# Mutations in a nanobody designed against ribosomal protein bS20

The target is small ribosomal subunit protein bS20 from an Acidimicrobiia bacterium.

Target sequence: MPHTKSQEKRDRQAIANRGRNRAIRSELKTRTRHVEEAAASGDREAAEQALRIAQKRTDQAVAKGVLKKNTANRRKAKLERLVSSL

Starting nanobody: EVQLVESGGGLVQPGGSLRLSCAASGFTFSSYIMAWFRQAPGKEREFVAESYNPKRPFYGASVVGRFTMSRDDSKNTVYLQMNSLRAEDTAVYYCAAGRLNGFWADDAYWGQGTLVTVSS

Co-folded model of the target and the binder:
């Protein structure tokens, strides 16, 4: 059965949005892991650099509606404590 | 015009090595996070490596210890040295350039990809 043009547009947007949001969440996991790895190796410069990127990406994910602000704040605080202990 | 052109893909035996290159043009190379991604058939694109801090690249968990990313700013080129290759490394490998304030999904430039096949 053919869909209306408006339904077809909404369906394409929903598929694209799910894929984009999944990719954004995957990048956030990667940024968290980079901070943890640099901190575990004792590389303070790399850990601080990875933290700055992770903070920016986390804030941008909130702005895009992919991540809730309370979750973002909790995640940033955890990473900040990890890096400050170096 | 921003362009990223990967090369160096091919057929290689398990345990073998391969070096990928990505020639970049049309932008200030040092202003971007350069990265490698890969996509195997039927799978989502997977992060492989990035070079934001040239002293310390970061790697995907599945390739750490086996792959090394490097860059040559005088040639506007990044490289991926792949050692100890396994069948599961078979994928199309993509070079990407991302902004500090952007997500790979939204604001990155992507190359066309180069195929790496690891097979006996």
């Amino acid at each position: 059965m053919p869909h209306t043009k408006s339904q077809e547009k909404r369906d394409r947007q929903a598929i694209a949005n799910r894929g984009r949001n999944r990719a954004i969440r995957s990048e956030l996991k990667t940024r968290t892991r980079h901070v943890e790895e640099a901190a575990a190796s004792g590389d303070r410069e790399a850990a601080e650099q990875a933290l700055r990127i992770a903070q920016k990406r986390t804030d941008q994910a909130v702005a895009k509606g992919v991540l809730k602000k309370n979750t973002a704040n909790r995640r940033k605080a955890k990473l900040e404590r990890l890096v400050s202990s170096l | 015009e921003v362009q990223l052109v990967e090369s160096g893909g091919g057929l290689v035996q398990p345990g073998g090595s391969l070096r990928l290159s990505c020639a970049a043009s049309g932008f200030t190379f040092s202003s971007y996070i350069m990265a490698w991604f890969r996509q195997a058939p039927g799978k989502e694109r997977e992060f492989v490596a990035e070079s934001y801090n040239p002293k310390r690249p970061f790697y995907g968990a599945s390739v750490v210890g086996r792959f090394t990313m490097s860059r040559d700013d005088s040639k506007n080129t990044v490289y991926l040295q792949m050692n100890s290759l396994r069948a599961e490394d078979t994928a199309v490998y993509y070079c990407a350039a991302g902004r500090l304030n952007g997500f790979w999904a939204d604001d990155a430039y992507w190359g066309q990809g180069t195929l790496v096949t690891v097979s006996s």

All structures and binding outcomes described here are computed, and none is measured.

## N101D

The first design makes N101D in the binder's CDR3 (numbering is sequential along each chain). The original asparagine forms a backbone hydrogen bond with target Q60. Incorporating N101D is predicted to leave affinity about the same, so the starting design remains the running best. Aspartate keeps the bond, as might be expected of a side chain so similar in shape.

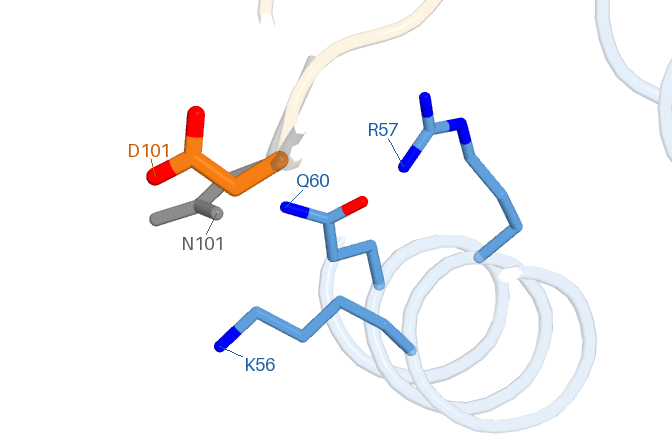
N101D, with the old side chain in gray, the new one in orange, and target K56, R57 and Q60 in blue. The close-ups each come from a single predicted structure, whose polar contacts are dashed; the description keeps to bonds found in a majority of the models.

## E50K+F58L

Both mutations lie in CDR2, where E50 forms a salt bridge with target R31 and touches H34, and F58 rests against target H34, A38 and A50. Checked in silico, E50K+F58L looks like a large downgrade. No reliable binding arrangement emerges. Lysine may repel target R31, and leucine may cover less surface than the ring, but this design cannot separate the two effects.

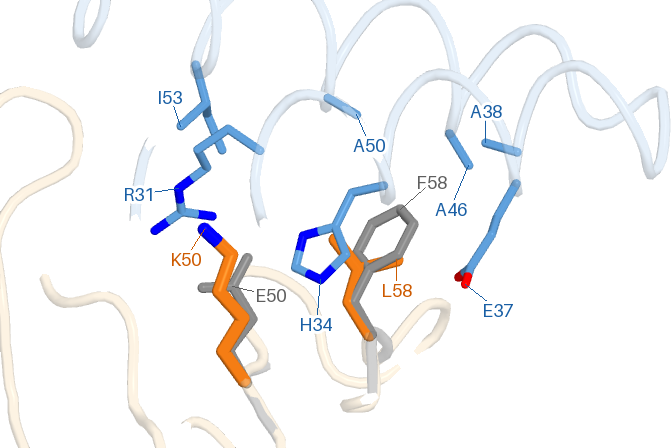
E50K+F58L laid onto the earlier design's pose, near target R31, H34, A38 and A50.

## G102P+A105V

In CDR3, G102 makes a backbone hydrogen bond with target R57, while A105 only grazes target R20 and A23. Against the running best, the G102P+A105V variant is predicted to bind far more weakly. Its placement on the target is uncertain. Proline restricts the backbone and could distort the loop, although neither mutation is tested alone here.

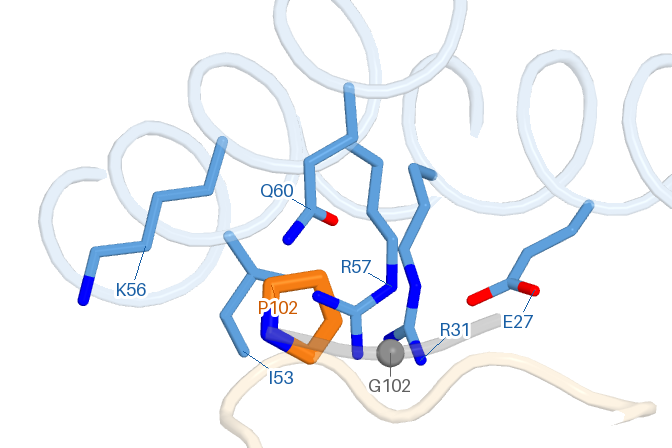
G102P laid onto the earlier design's pose, near target E27, R57 and Q60.

## N101P+D106E

This pair alters binder N101, with its backbone bond to target Q60, and binder D106, which lies against target R20 and pairs with K64. Incorporating N101P+D106E is expected to reduce affinity sharply. The complex cannot be modelled with confidence, so the new contacts are unknown. Either a stiffened loop or the longer acid could be responsible.

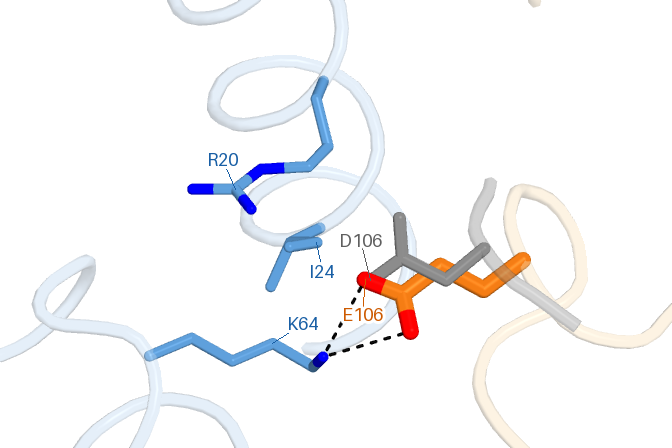
D106E beside target R20, I24 and K64.

## N101E+D106E

The same binder positions, 101 at target Q60 and 106 at target R20 and K64, now both receive glutamate. In silico, N101E+D106E looks like an even trade, and it is not kept. Binder E101 forms a salt bridge with target K56, and E106 with target R20 and K64. The added charge pairs bring no evident benefit, perhaps because water competes for them. Since D106E is tolerated here, proline is the likelier cause of the preceding loss.

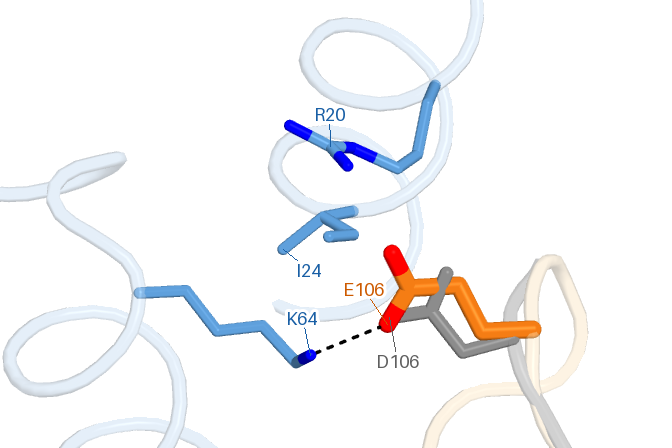
D106E with target R20, I24 and K64.

## Y52P+Y59Q

In CDR2, Y52 leans on target Q49 and I53, and Y59 makes a backbone hydrogen bond with target R33. Compared with the running best, the Y52P+Y59Q variant has weaker predicted binding. Binder P52 still reaches both partners, but Q59 hardly meets target R33. The lost bond or the replacement of a broad ring by proline could each contribute.

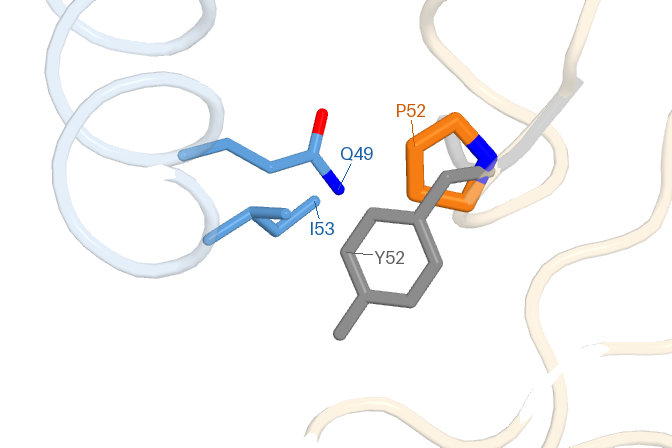
Y52P next to target Q49 and I53.

## L100Y+W104R

Binder L100 sits against target I53 and K56 and has a backbone bond with R57. Binder W104 contacts target E27 through both packing and a backbone bond. Incorporating L100Y+W104R is predicted to lower affinity greatly. There is no dependable structure to explain why. Tyrosine may be too bulky, or arginine may be a poor substitute for the flat indole, despite the acid nearby.

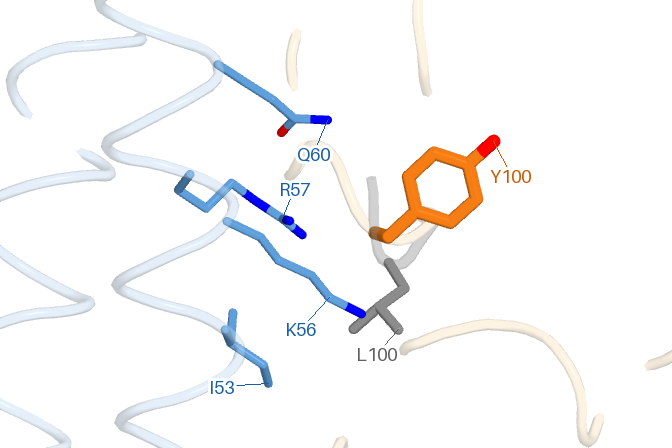
L100Y laid onto the earlier design's pose, near target I53, K56, R57 and Q60.

## Y52F

Y52F removes only the hydroxyl from the CDR2 ring that meets target Q49 and I53. Evaluated computationally, it looks like an upgrade, and it becomes the running best.

Phenylalanine keeps both contacts, while others shift. Binder F103 reaches target L28, A105 gains a backbone bond with target E27, and N101 trades its bond with target Q60 for contact with K56. Framework F47 leaves target T30. A less polar ring plausibly suits the hydrophobic target I53 and lets the binder settle differently.

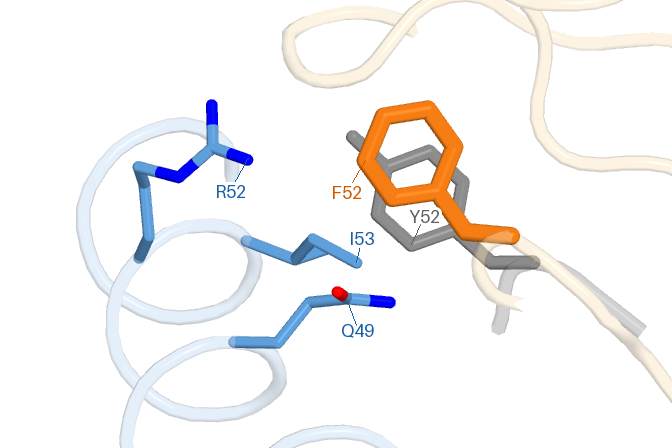
Y52F beside target Q49, R52 and I53.

## N101D+A105V

In the new running best, N101 touches target K56 and A105 has its backbone bond with target E27. Against that design, the N101D+A105V variant is predicted to bind more tightly, and both mutations are carried forward.

Valine keeps the bond and adds contact with target R20, A23 and I24, whereas binder D101 only brushes the target. N101D alone was neutral in the starting design, so the gain probably comes from valine's extra methyl groups covering the helix. This also points to proline as the problem in G102P+A105V.

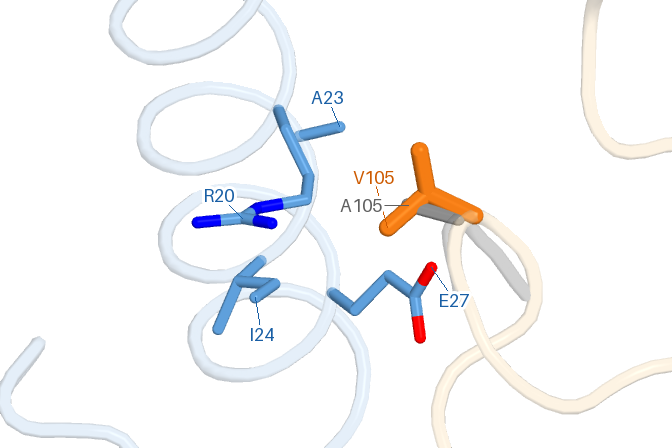
A105V with target R20, A23, I24 and E27.

## I33L+D106Y

I33 in CDR1 touches target I53, and binder D106 contacts target R20 and forms a salt bridge with K64. Incorporating I33L+D106Y is expected to cut affinity substantially.

Leucine retains its contact. Tyrosine hydrogen-bonds to target R20 and lies along I24 and K64, but the salt bridge is gone. Binder V105 loses target I24 and its bond with E27, and binder F103 loses target L28, although binder K55 now pairs with target E45. Lost charge and crowding at 106 are plausible causes, but I33L cannot be excluded.

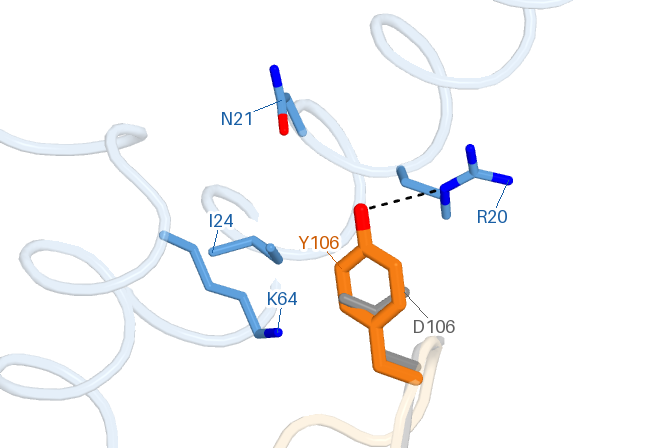
D106Y among target R20, N21, I24 and K64.

## L100V

L100V shortens the CDR3 side chain that lies against target I53 and K56, at a position with a backbone bond to target R57. Checked in silico, it makes little difference and is not adopted. Valine preserves all these contacts, and binder K55 gains a salt bridge with target E45. The smaller aliphatic group appears sufficient for this patch.

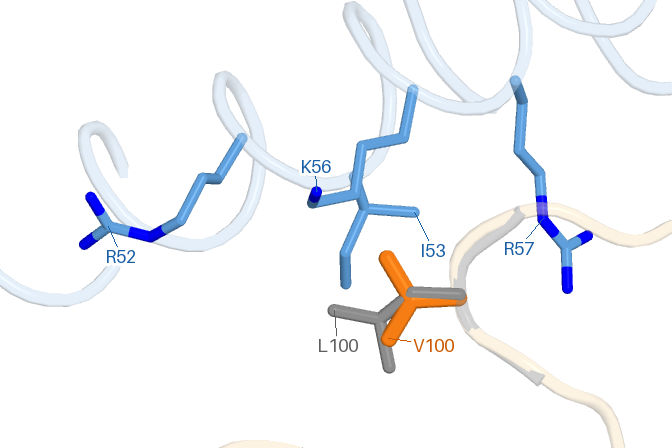
L100V near target R52, I53, K56 and R57.

## R56H+L100V

L100V, facing target I53 and K56, returns with a mutation in CDR2. There, binder R56 hydrogen-bonds to target S41, forms a salt bridge with D43 and touches A46. Relative to the running best, the R56H+L100V variant shows tighter modelled binding and takes its place.

Histidine hydrogen-bonds to target D43 and nestles against A38 and A46, while valine keeps leucine's contacts. Binder D107 loses a salt bridge with target K64. Because L100V alone was neutral, histidine probably supplies the gain, its compact ring fitting the small alanines better than a long, flexible arginine.

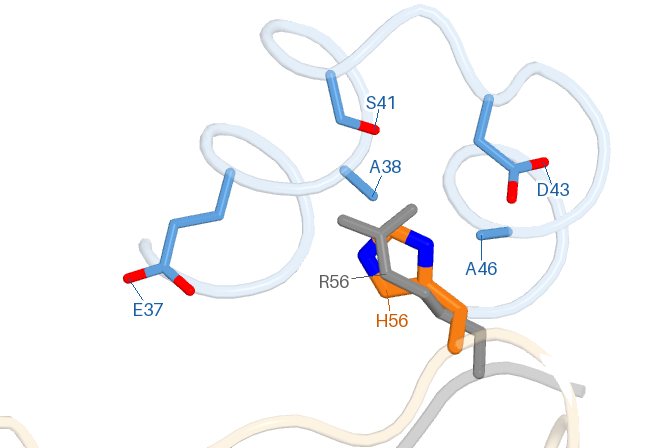
R56H beside target A38, S41, D43 and A46.

## H56N+D107E

This design replaces that histidine, seated at target A38, D43 and A46, and lengthens binder D107, which scarcely reaches target K64. Incorporating H56N+D107E is predicted to reduce affinity. Glutamate forms a salt bridge with target K64, but asparagine retains only target A46, and binder F58 loses target A38. The added charge pair apparently fails to offset a looser CDR2 fit.

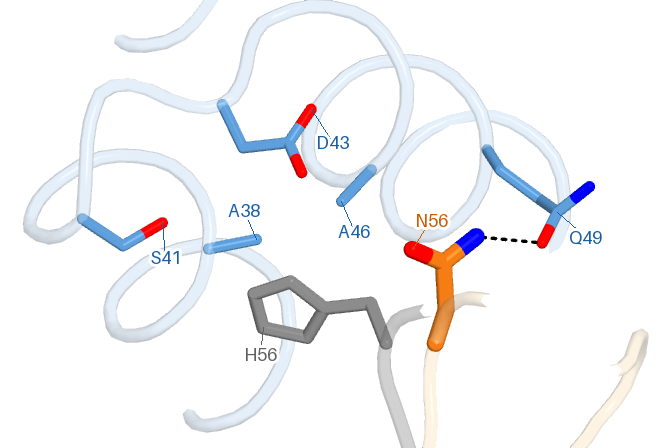
H56N with target A38, S41, D43 and A46.

## E50D+Y59I

Binder E50 pairs with target R31 and rests on H34, while binder Y59 now only skims target R33. In the computed comparison, E50D+Y59I looks like a major downgrade.

Aspartate keeps the salt bridge but loses target H34, and isoleucine makes no lasting contact. Binder H56 also loses target A38, though F52 gains target Q49. The acid's length may matter as well as its charge, but the effect of Y59I is not separated.

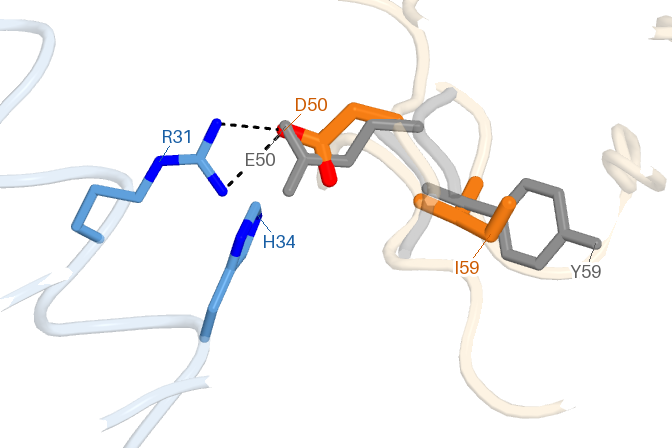
E50D+Y59I, shown with target R31 and H34.

## V100L+W104P

Binder V100, at target I53, K56 and R57, reverts to leucine, and binder W104, which covers and bonds to target E27, becomes proline. Set against the running best, the V100L+W104P variant is expected to bind much more weakly.

Leucine keeps valine's contacts, but proline makes only glancing contact with target E27 and R57. Binder F52 and N53 lose target I53 and Q49 respectively, while F58 gains target A50. Leucine and valine were interchangeable earlier, which implicates W104P: it removes both the large ring and the backbone NH.

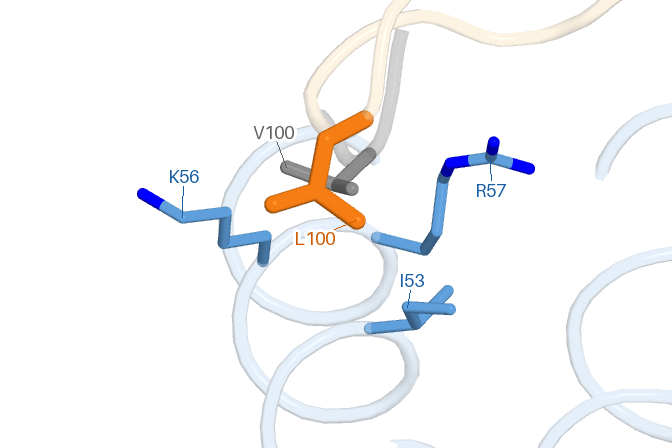
V100L next to target I53, K56 and R57.

## E50F+D101G

Two binder acids are replaced: E50, at target R31 and H34, and D101, which now touches target K56. Incorporating E50F+D101G is predicted to weaken binding severely. No trustworthy pose results. Phenylalanine cannot form a salt bridge with target R31, and glycine may loosen CDR3, but both explanations remain conjecture.

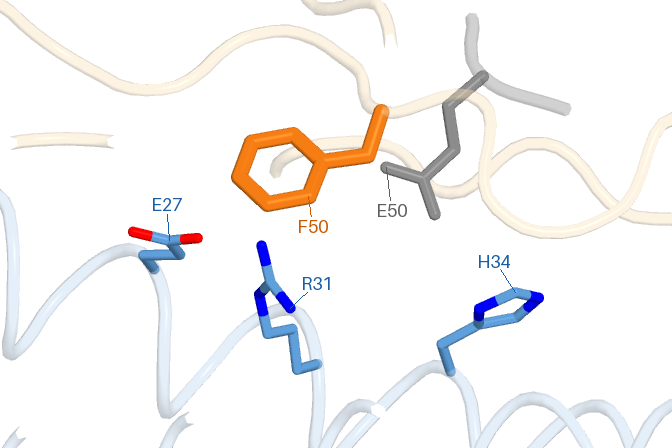
E50F near target E27, R31 and H34.

## F58L

F58L alone replaces the CDR2 ring that lies against target H34 and A38. Tested in silico, it looks like a steep downgrade. Leucine holds only target H34. Binder E50 loses target H34 and binder H56 loses target A38, although F52 gains target Q49. The ring therefore seems to support its neighbours' contacts too, and its removal could be enough to explain the E50K+F58L result.

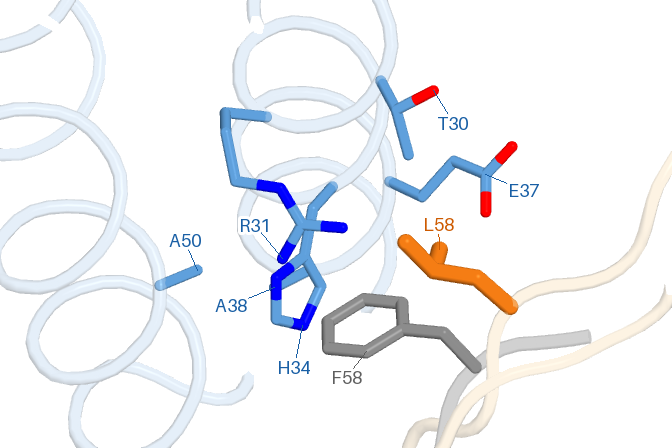
F58L among target R31, H34, E37, A38 and A50.

## What this target wants from a binder

The best design overall is Y52F+R56H+L100V+N101D+A105V. It is predicted to bind far better than the starting nanobody, with a confidently modelled interface.

Final sequence: EVQLVESGGGLVQPGGSLRLSCAASGFTFSSYIMAWFRQAPGKEREFVAESFNPKHPFYGASVVGRFTMSRDDSKNTVYLQMNSLRAEDTAVYYCAAGRVDGFWVDDAYWGQGTLVTVSS

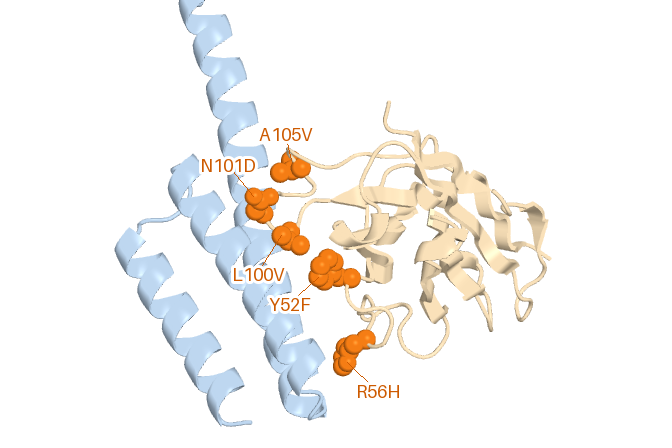
The final complex, with the target in pale blue, the binder in pale orange and the side chains that differ from the start as orange spheres.

The predictions favor an interface carried by CDR2 and CDR3, with CDR1 contributing I33 against target I53. In CDR2 they favor phenylalanine at 58 over target H34 and A38, phenylalanine at 52 on target I53, and histidine at 56 beside target A38, D43 and A46. Binder N53 adds a hydrogen bond to target Q49. Glutamate at 50 reaches both target R31 and H34 and appears worth keeping, although it is never changed alone.

In CDR3 they favor valine or leucine at 100, valine at 105 against target R20, A23 and I24, and an acid at 106 between target R20 and K64. Binder W104 holds target E27, and R99, V100 and G102 make backbone bonds with target R57. Binder F103, never mutated, spans a broad patch that includes target I24, L28 and A61. Position 101 tolerates asparagine or either acid.

The predictions argue against leucine at 58 and, on the evidence of paired mutations, against prolines in these loops, replacing E50, or putting a bulky ring at 106. Extra salt bridges do not reliably improve predicted binding. What the predictions favor instead is a closer fit to the target's small nonpolar patches, with the backbone bonds to target E27 and R57 preserved.